# Nanobody substitutions against a flavin reductase like protein

The target was a flavin reductase like domain-containing protein from Flavobacteriaceae.

Target sequence: MCITQEQFKEGMQQLAAAVTIIATAHNGQRSGLTATAVCSVSDSPPTLLVCVNKNAFAHDQILAAKRFSVNVLSKRQVEVSNAFAGRYEDPSEKFKTGDWQDNAQGIPVLQGALVQWSCALTQVVEQGSHSVFFGQVEAVAMADDAPLLYGQKSYKTLSAL

Starting nanobody, numbered sequentially: DVQLQESGGGLVQAGGSLRLSCAASGSGLNIVYMGWWRQAPGKEREFVARINRSGEGKLADSVKGRFTISIDSAENTLALQMNRLKPEDTAVYYCFAVDNVAYWGQGTQVTVSS

Folding the sequences together gives this model.
């Protein structure tokens, strides 16, 4: 017996997660998306993964660029989360929201993000509607702020127990 | 390592058809995706189509309804059927394949005359 898609989505809402922006650029065109499907994989070498919908414009851009950034949002960056969750006729239009600078490899990174991970794509695994992109982390920058979280159908931040 | 060989480019009149092929070879092949990008004179390289090993494909909006992508997963060969060609389809067409990372072919010229 399989669970329904609805049951799966309901369960996943209880898994509160940091909100991130996955961003890339290829041939001068920027693209990105809001994502919570980010996971640490290894510290030797430093590796994370992200899961990206195969229909997202950024999916094929990441494949072509072989590089992407993961930008962990602070609680002050809800507007960036909303902008990158939207659809635009021009994928680069999203970048008018937030302060984006290119890293050494020409990949946009979000200034003021809680963490900026600059990644080189090292492996791709297809799984259903998504590809899992493994990224070896080549650079990091951090800020001191509280994280933006998403869970139980709304934005959250941390509170001490 | 993956080696890609494109074929099937050429000159065709507007409204005509061409079929591009791409063969992937190399030791230990584990191709996740194959596809096509193209680059017109003076323009940036743009996505055309991608397909996985089970035959599930994605086409760029500019070619939907005119192009069809297909794969022979046993032979790691990719085809792009291009129908109702327009002058704006003139470009160098690059095969790509994703094993662990993306690999690119050398490109094949498609020229559509009016």
């Amino acid at each position: 017996m399989c669970i329904t898609q609805e049951q799966f989505k309901e369960g996943m809402q209880q898994l509160a997660a940091a909100v991130t922006i996955i961003a890339t650029a290829h041939n001068g065109q920027r693209s990105g998306l809001t994502a919570t499907a980010v996971c640490s994989v290894s510290d030797s070498p430093p590796t994370l993964l992200v899961c990206v919908n195969k229909n997202a414009f950024a999916h094929d851009q990441i494949l072509a660029a072989k590089r992407f950034s993961v930008n962990v949002l602070s609680k002050r960056q809800v507007e960036v989360s909303n902008a990158f969750a939207g659809r635009y006729e021009d994928p680069s239009e999203k970048f008018k929201t937030g302060d984006w600078q290119d890293n050494a490899q020409g990949i946009p990174v979000l200034q003021g993000a809680l963490v900026q991970w600059s990644c080189a794509l090292t492996q791709v695994v297809e799984q259903g509607s998504h590809s899992v992109f493994f990224g070896q982390v080549e650079a990091v920058a951090m800020a001191d702020d509280a994280p933006l979280l998403y869970g139980q159908k709304s934005y959250k931040t941390l509170s001490a127990l | 390592d993956v080696q890609l060989q494109e074929s099937g480019g050429g000159l065709v009149q507007a409204g005509g058809s061409l079929r591009l092929s791409c063969a992937a070879s190399g030791s230990g092949l584990n191709i996740v995706y194959m596809g096509w990008w193209r680059q017109a004179p003076g323009k940036e390289r743009e996505f055309v189509a991608r397909i996985n090993r089970s035959g599930e494909g994605k086409l760029a909006d500019s070619v939907k309804g005119r192009f069809t992508i297909s794969i022979d997963s046993a032979e790691n060969t990719l085809a792009l059927q291009m129908n109702r060609l327009k002058p704006e389809d003139t470009a160098v067409y690059y095969c790509f394949a994703v094993d662990n990372v993306a690999y690119w072919g050398q490109g094949t010229q498609v020229t559509v005359s009016s």

Every structure here was computed, and each statement about binding came from a predicted interface rather than a measurement.

## CDR3 and binder position 33

The first design combined V98P+A102Y in CDR3. Binder Val98 had rested against the target's Leu63 and Val124, and the Ala102 backbone had hydrogen-bonded to target Lys66. The pair was expected to reduce affinity sharply, and no reliable binding mode emerged. Proline may have distorted the loop, or tyrosine may have been too bulky, but their effects could not be separated.

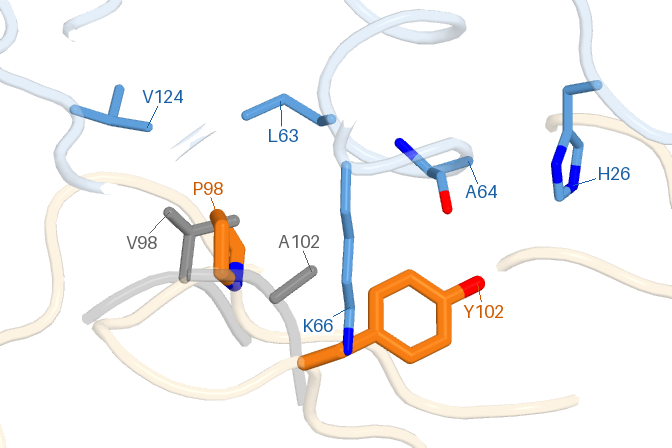
V98P+A102Y overlaid on the earlier pose near target Leu63, Lys66 and Val124, with old side chains gray, new ones orange and target residues blue. Each close-up shows one of several predicted models, with close polar atoms joined by dashes; the discussion ignores those that don't recur across predictions.

Next came Y33F+N100H. In CDR1, Tyr33 had lain against target Lys54, His59 and Glu126 and hydrogen-bonded to Ser131, while Asn100 in CDR3 only grazed target Thr122, Gln123 and Val124. This design was expected to reduce affinity, and its placement was uncertain. Phenylalanine lacks the hydroxyl for the Ser131 bond, although His100 could also have contributed.

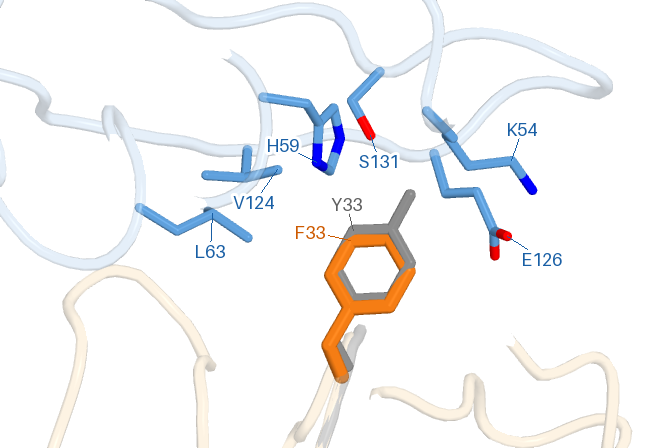
Y33F near target Lys54, His59, Glu126 and Ser131.

Y33Q changed the same tyrosine alone, replacing the ring beside target His59 with a flexible amide. A large reduction in affinity was expected, with no dependable pose. Glutamine can form hydrogen bonds, but probably could not replace the broad aromatic surface.

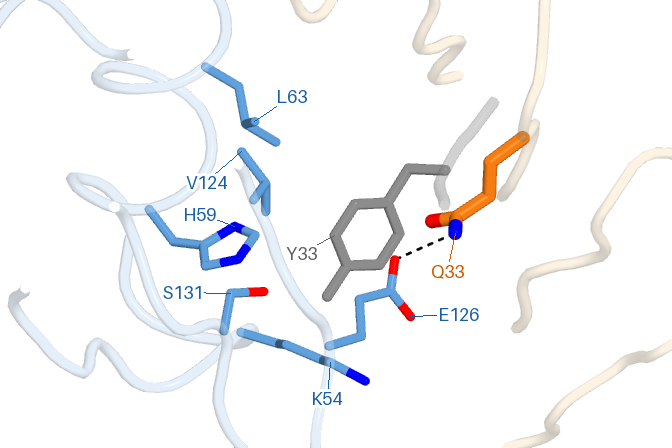
Y33Q with target Lys54, His59, Glu126 and Ser131.

Y33L put a purely hydrophobic side chain in place of that ring and its bond to target Ser131. It too was expected to reduce affinity greatly, and the complex was unresolved. Hydrophobicity alone appeared insufficient without tyrosine's shape and polar tip.

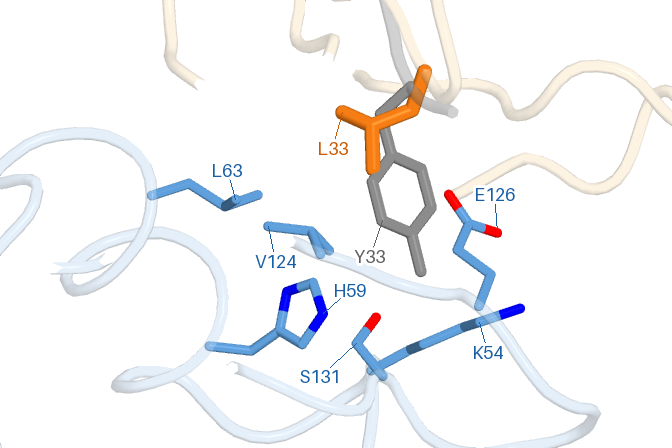
Y33L beside target His59, Glu126 and Ser131.

N100S+A102I altered the asparagine that skimmed target Thr122 to Val124 and the alanine whose backbone bonded to target Lys66. The combination was expected to enhance affinity and became the working design. Ser100 remained marginal, while Ile102 lay against target Leu63 and Lys66 without the backbone bond. Added nonpolar contact was a plausible explanation, though this design isolated neither substitution.

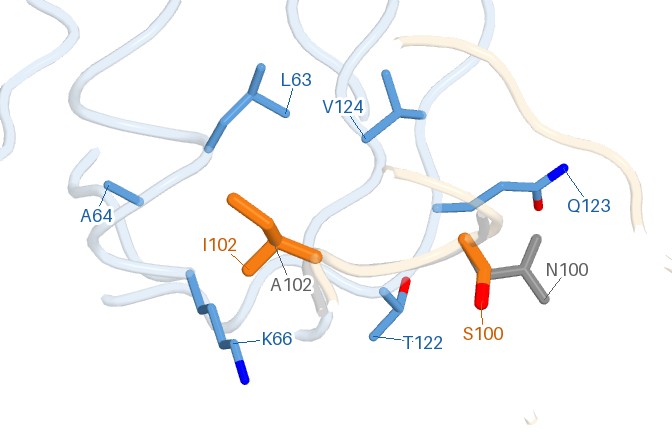
N100S+A102I with target Leu63, Ala64, Lys66 and Thr122 to Val124.

## CDR2 and the CDR3 periphery

R50N shortened a well-connected CDR2 residue. Arg50 had hydrogen-bonded to the target's Lys54 backbone and His59, leaned on His59 and Asp60, and formed a salt bridge with Asp60. The substitution was expected to reduce affinity severely and yielded no trustworthy pose. Asparagine presumably lacked the reach and charge to sustain that network.

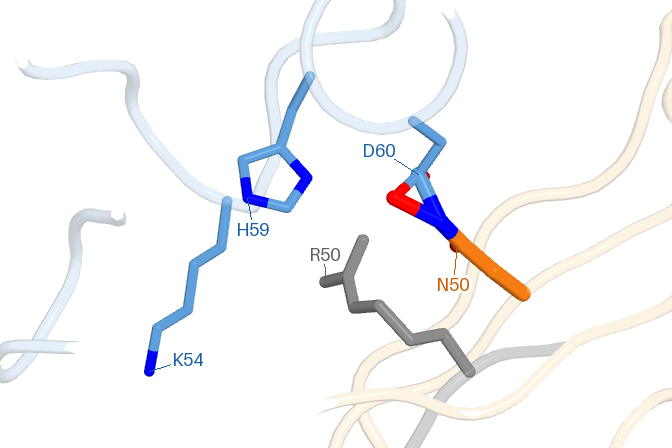
R50N near target Lys54, His59 and Asp60.

R50K kept a positive charge where arginine had paired with target Asp60. Here too, the expected reduction in affinity was large, and the binder could not be placed reliably. Charge alone seemed inadequate, probably because arginine's flat guanidinium group can donate hydrogen bonds to several partners in a geometry lysine cannot copy.

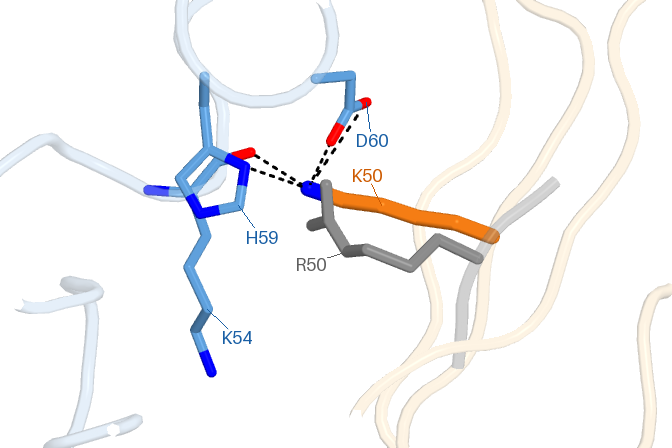
R50K alongside target Lys54, His59 and Asp60.

In CDR3, D99H replaced an aspartate that only brushed target Val124. It was expected to enhance affinity, so it joined N100S+A102I in the working design. His99 made the same faint contact, leaving the gain unexplained by the interface contacts.

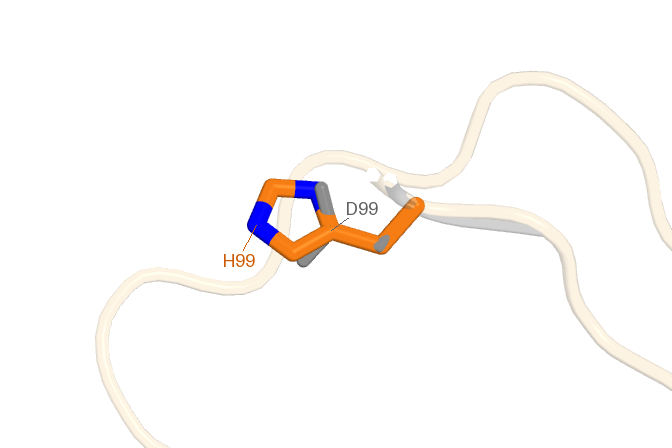
D99H, with no target residue close enough to be drawn.

I102M exchanged the branched side chain lying on target Leu63 and Lys66 for a longer, more flexible one. This was expected to reduce affinity, and Ile102 stayed. Met102 touched target Leu63 and Ala64 and regained the backbone bond to Lys66, but binder Trp104 lost its contact with Ala64. Methionine may have gained its place at the expense of that framework residue.

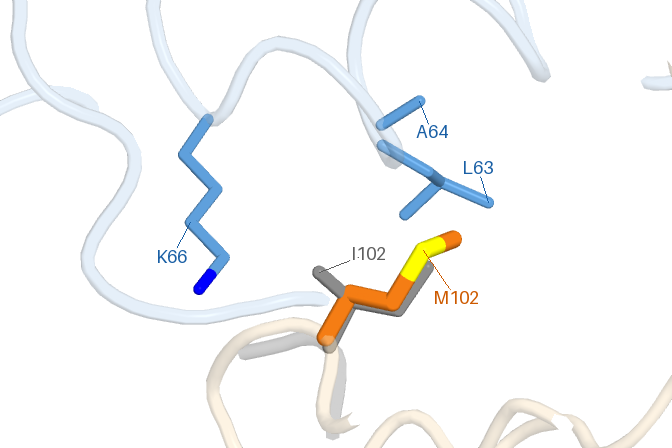
I102M with target Leu63, Ala64 and Lys66.

G57A added a methyl group at a CDR2 position with no consistent target contact. Affinity was expected to remain about the same, and the substitution was not kept. Ala57 also stayed clear of the target, which probably explained the indifference.

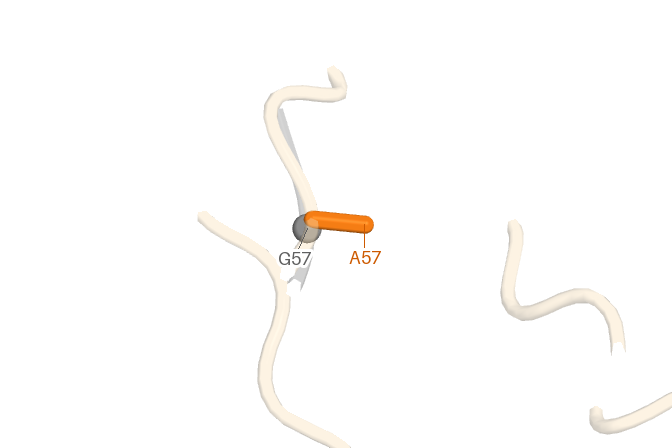
G57A, with no target residue near enough to appear.

## The surface around target His59

Y33W+V101L enlarged both the ring beside target Lys54, His59 and Glu126 and the CDR3 valine touching target Thr122. Together they were expected to reduce affinity markedly, and no credible pose was found. Tryptophan may have been too large and unable to reproduce the Ser131 bond, but Leu101 was never tested separately.

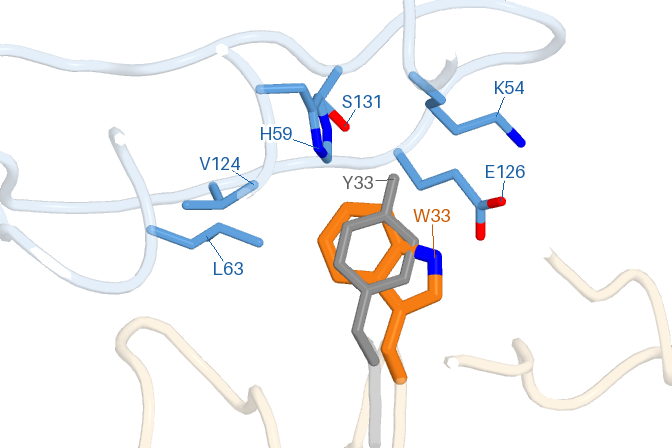
Y33W near target Lys54, His59, Glu126 and Ser131.

R50E+V98E introduced acids in place of the arginine paired with target Asp60 and the valine against target Leu63 and Val124. The result was expected to reduce affinity drastically, with the binding mode left uncertain. Glu50 could have repelled Asp60, and Glu98 would have brought a charge onto a hydrophobic patch, so either might have been responsible.

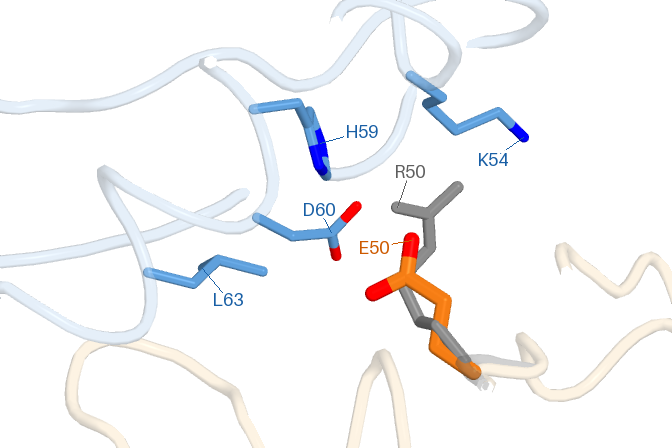
R50E overlaid on the earlier pose near target Lys54, His59, Asp60 and Leu63.

Y33R offered a long cation near target Glu126, in place of tyrosine's ring and Ser131 bond. A steep reduction in affinity was expected, and the complex had no well-defined arrangement. Any attraction to Glu126 apparently failed to compensate, perhaps because target Lys54 was also close. Like the other replacements, arginine lacked tyrosine's particular pairing of ring and hydroxyl.

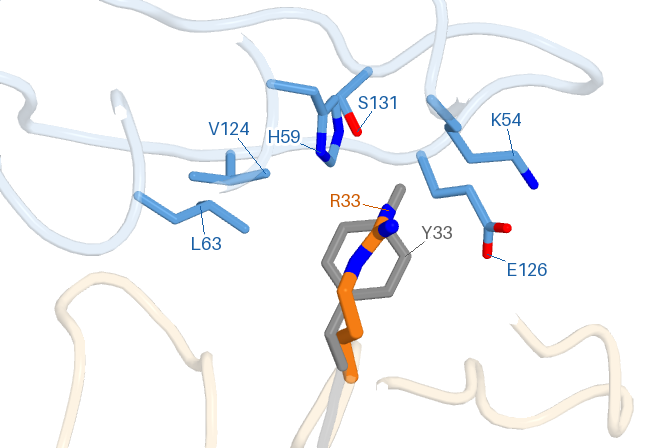
Y33R overlaid on the earlier pose near target Lys54, His59, Glu126 and Ser131.

R50E was then tried alone, reversing the charge that had faced target Asp60. It was expected to reduce affinity greatly and again gave no reliable pose. The reversal was therefore damaging even without V98E, probably combining repulsion with the loss of arginine's hydrogen bonds.

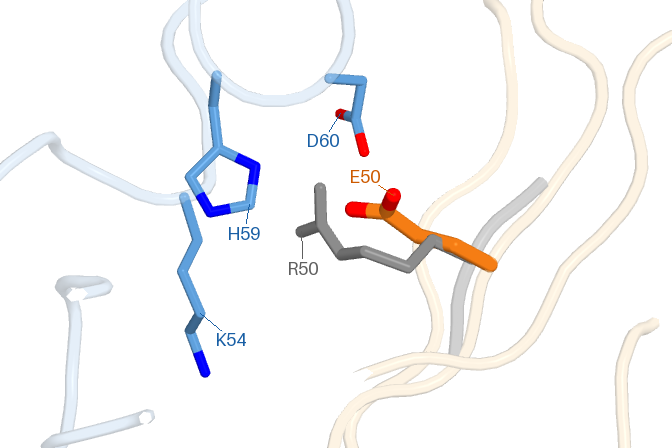
R50E alone, overlaid on the earlier pose near target Lys54, His59 and Asp60.

## Target Asp60 and the Val124 strand

K58N+S100A removed a CDR2 lysine that also formed a salt bridge with target Asp60, along with the hydroxyl of a serine only lightly touching target Thr122 to Val124. This pair was expected to reduce affinity substantially, and its pose was doubtful. The lost salt bridge was a likely cause, but an effect of Ala100 could not be excluded.

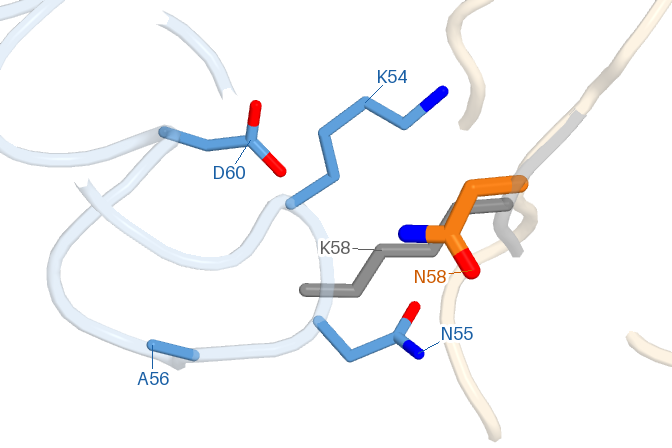
K58N near target Lys54, Asn55, Ala56 and Asp60.

S100N restored the original asparagine where serine had skimmed target Thr122 to Val124. It was expected to enhance affinity and was carried forward. The Asn100 backbone now hydrogen-bonded to the backbone of target Val124, while binder Val101 gained contact with target Leu121 and binder Ile102 with target Ala64. Asparagine may have helped the loop settle against the strand. The starting design had Asn100 without that bond, so the benefit probably depended on His99, Ile102 or both.

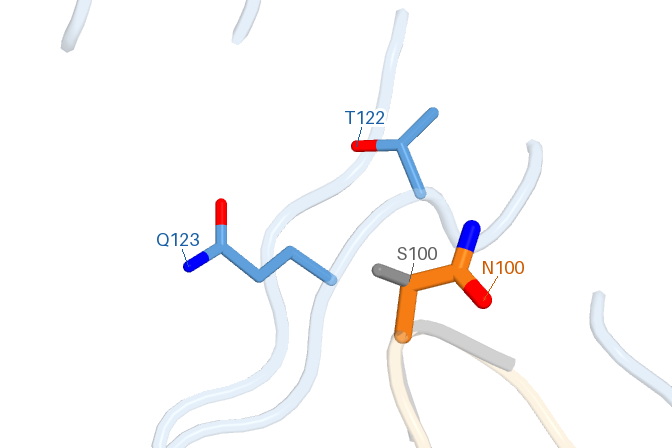
S100N beside target Thr122 and Gln123.

## The interface as a whole

That last design was the best overall. It differed from the start only by D99H+A102I, had a confidently modelled interface, and was expected to enhance affinity greatly over the starting nanobody.

Final sequence: DVQLQESGGGLVQAGGSLRLSCAASGSGLNIVYMGWWRQAPGKEREFVARINRSGEGKLADSVKGRFTISIDSAENTLALQMNRLKPEDTAVYYCFAVHNVIYWGQGTQVTVSS

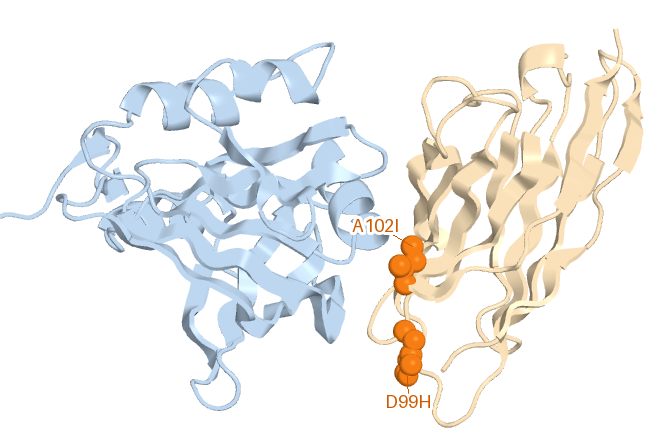
The final complex, with the target pale blue, the binder pale orange and side chains that differ from the start as orange spheres.

The predictions favored a polar core built on two binder residues. Tyr33 supplied an aromatic ring against target Lys54, His59 and Glu126 and a hydroxyl for Ser131, while Arg50 linked the target's Lys54 backbone, His59 and Asp60. Every design replacing either fared worse, even with similar side chains. Binder Lys58 added another positive partner for Asp60 and seemed worth keeping, though it was never changed alone.

Beside that core, the predictions favored compact hydrophobic side chains: binder Val98 against target Leu63 and Val124, Val101 against Leu121 and Thr122, and Ile102 against Leu63, Ala64 and Lys66, with room left for binder Trp104 on Ala64. They also preferred histidine to aspartate at binder position 99 and, in that setting, asparagine to serine at 100. They argued against methionine at 102, an acid facing target Asp60 and, less certainly, proline or a negative charge at 98.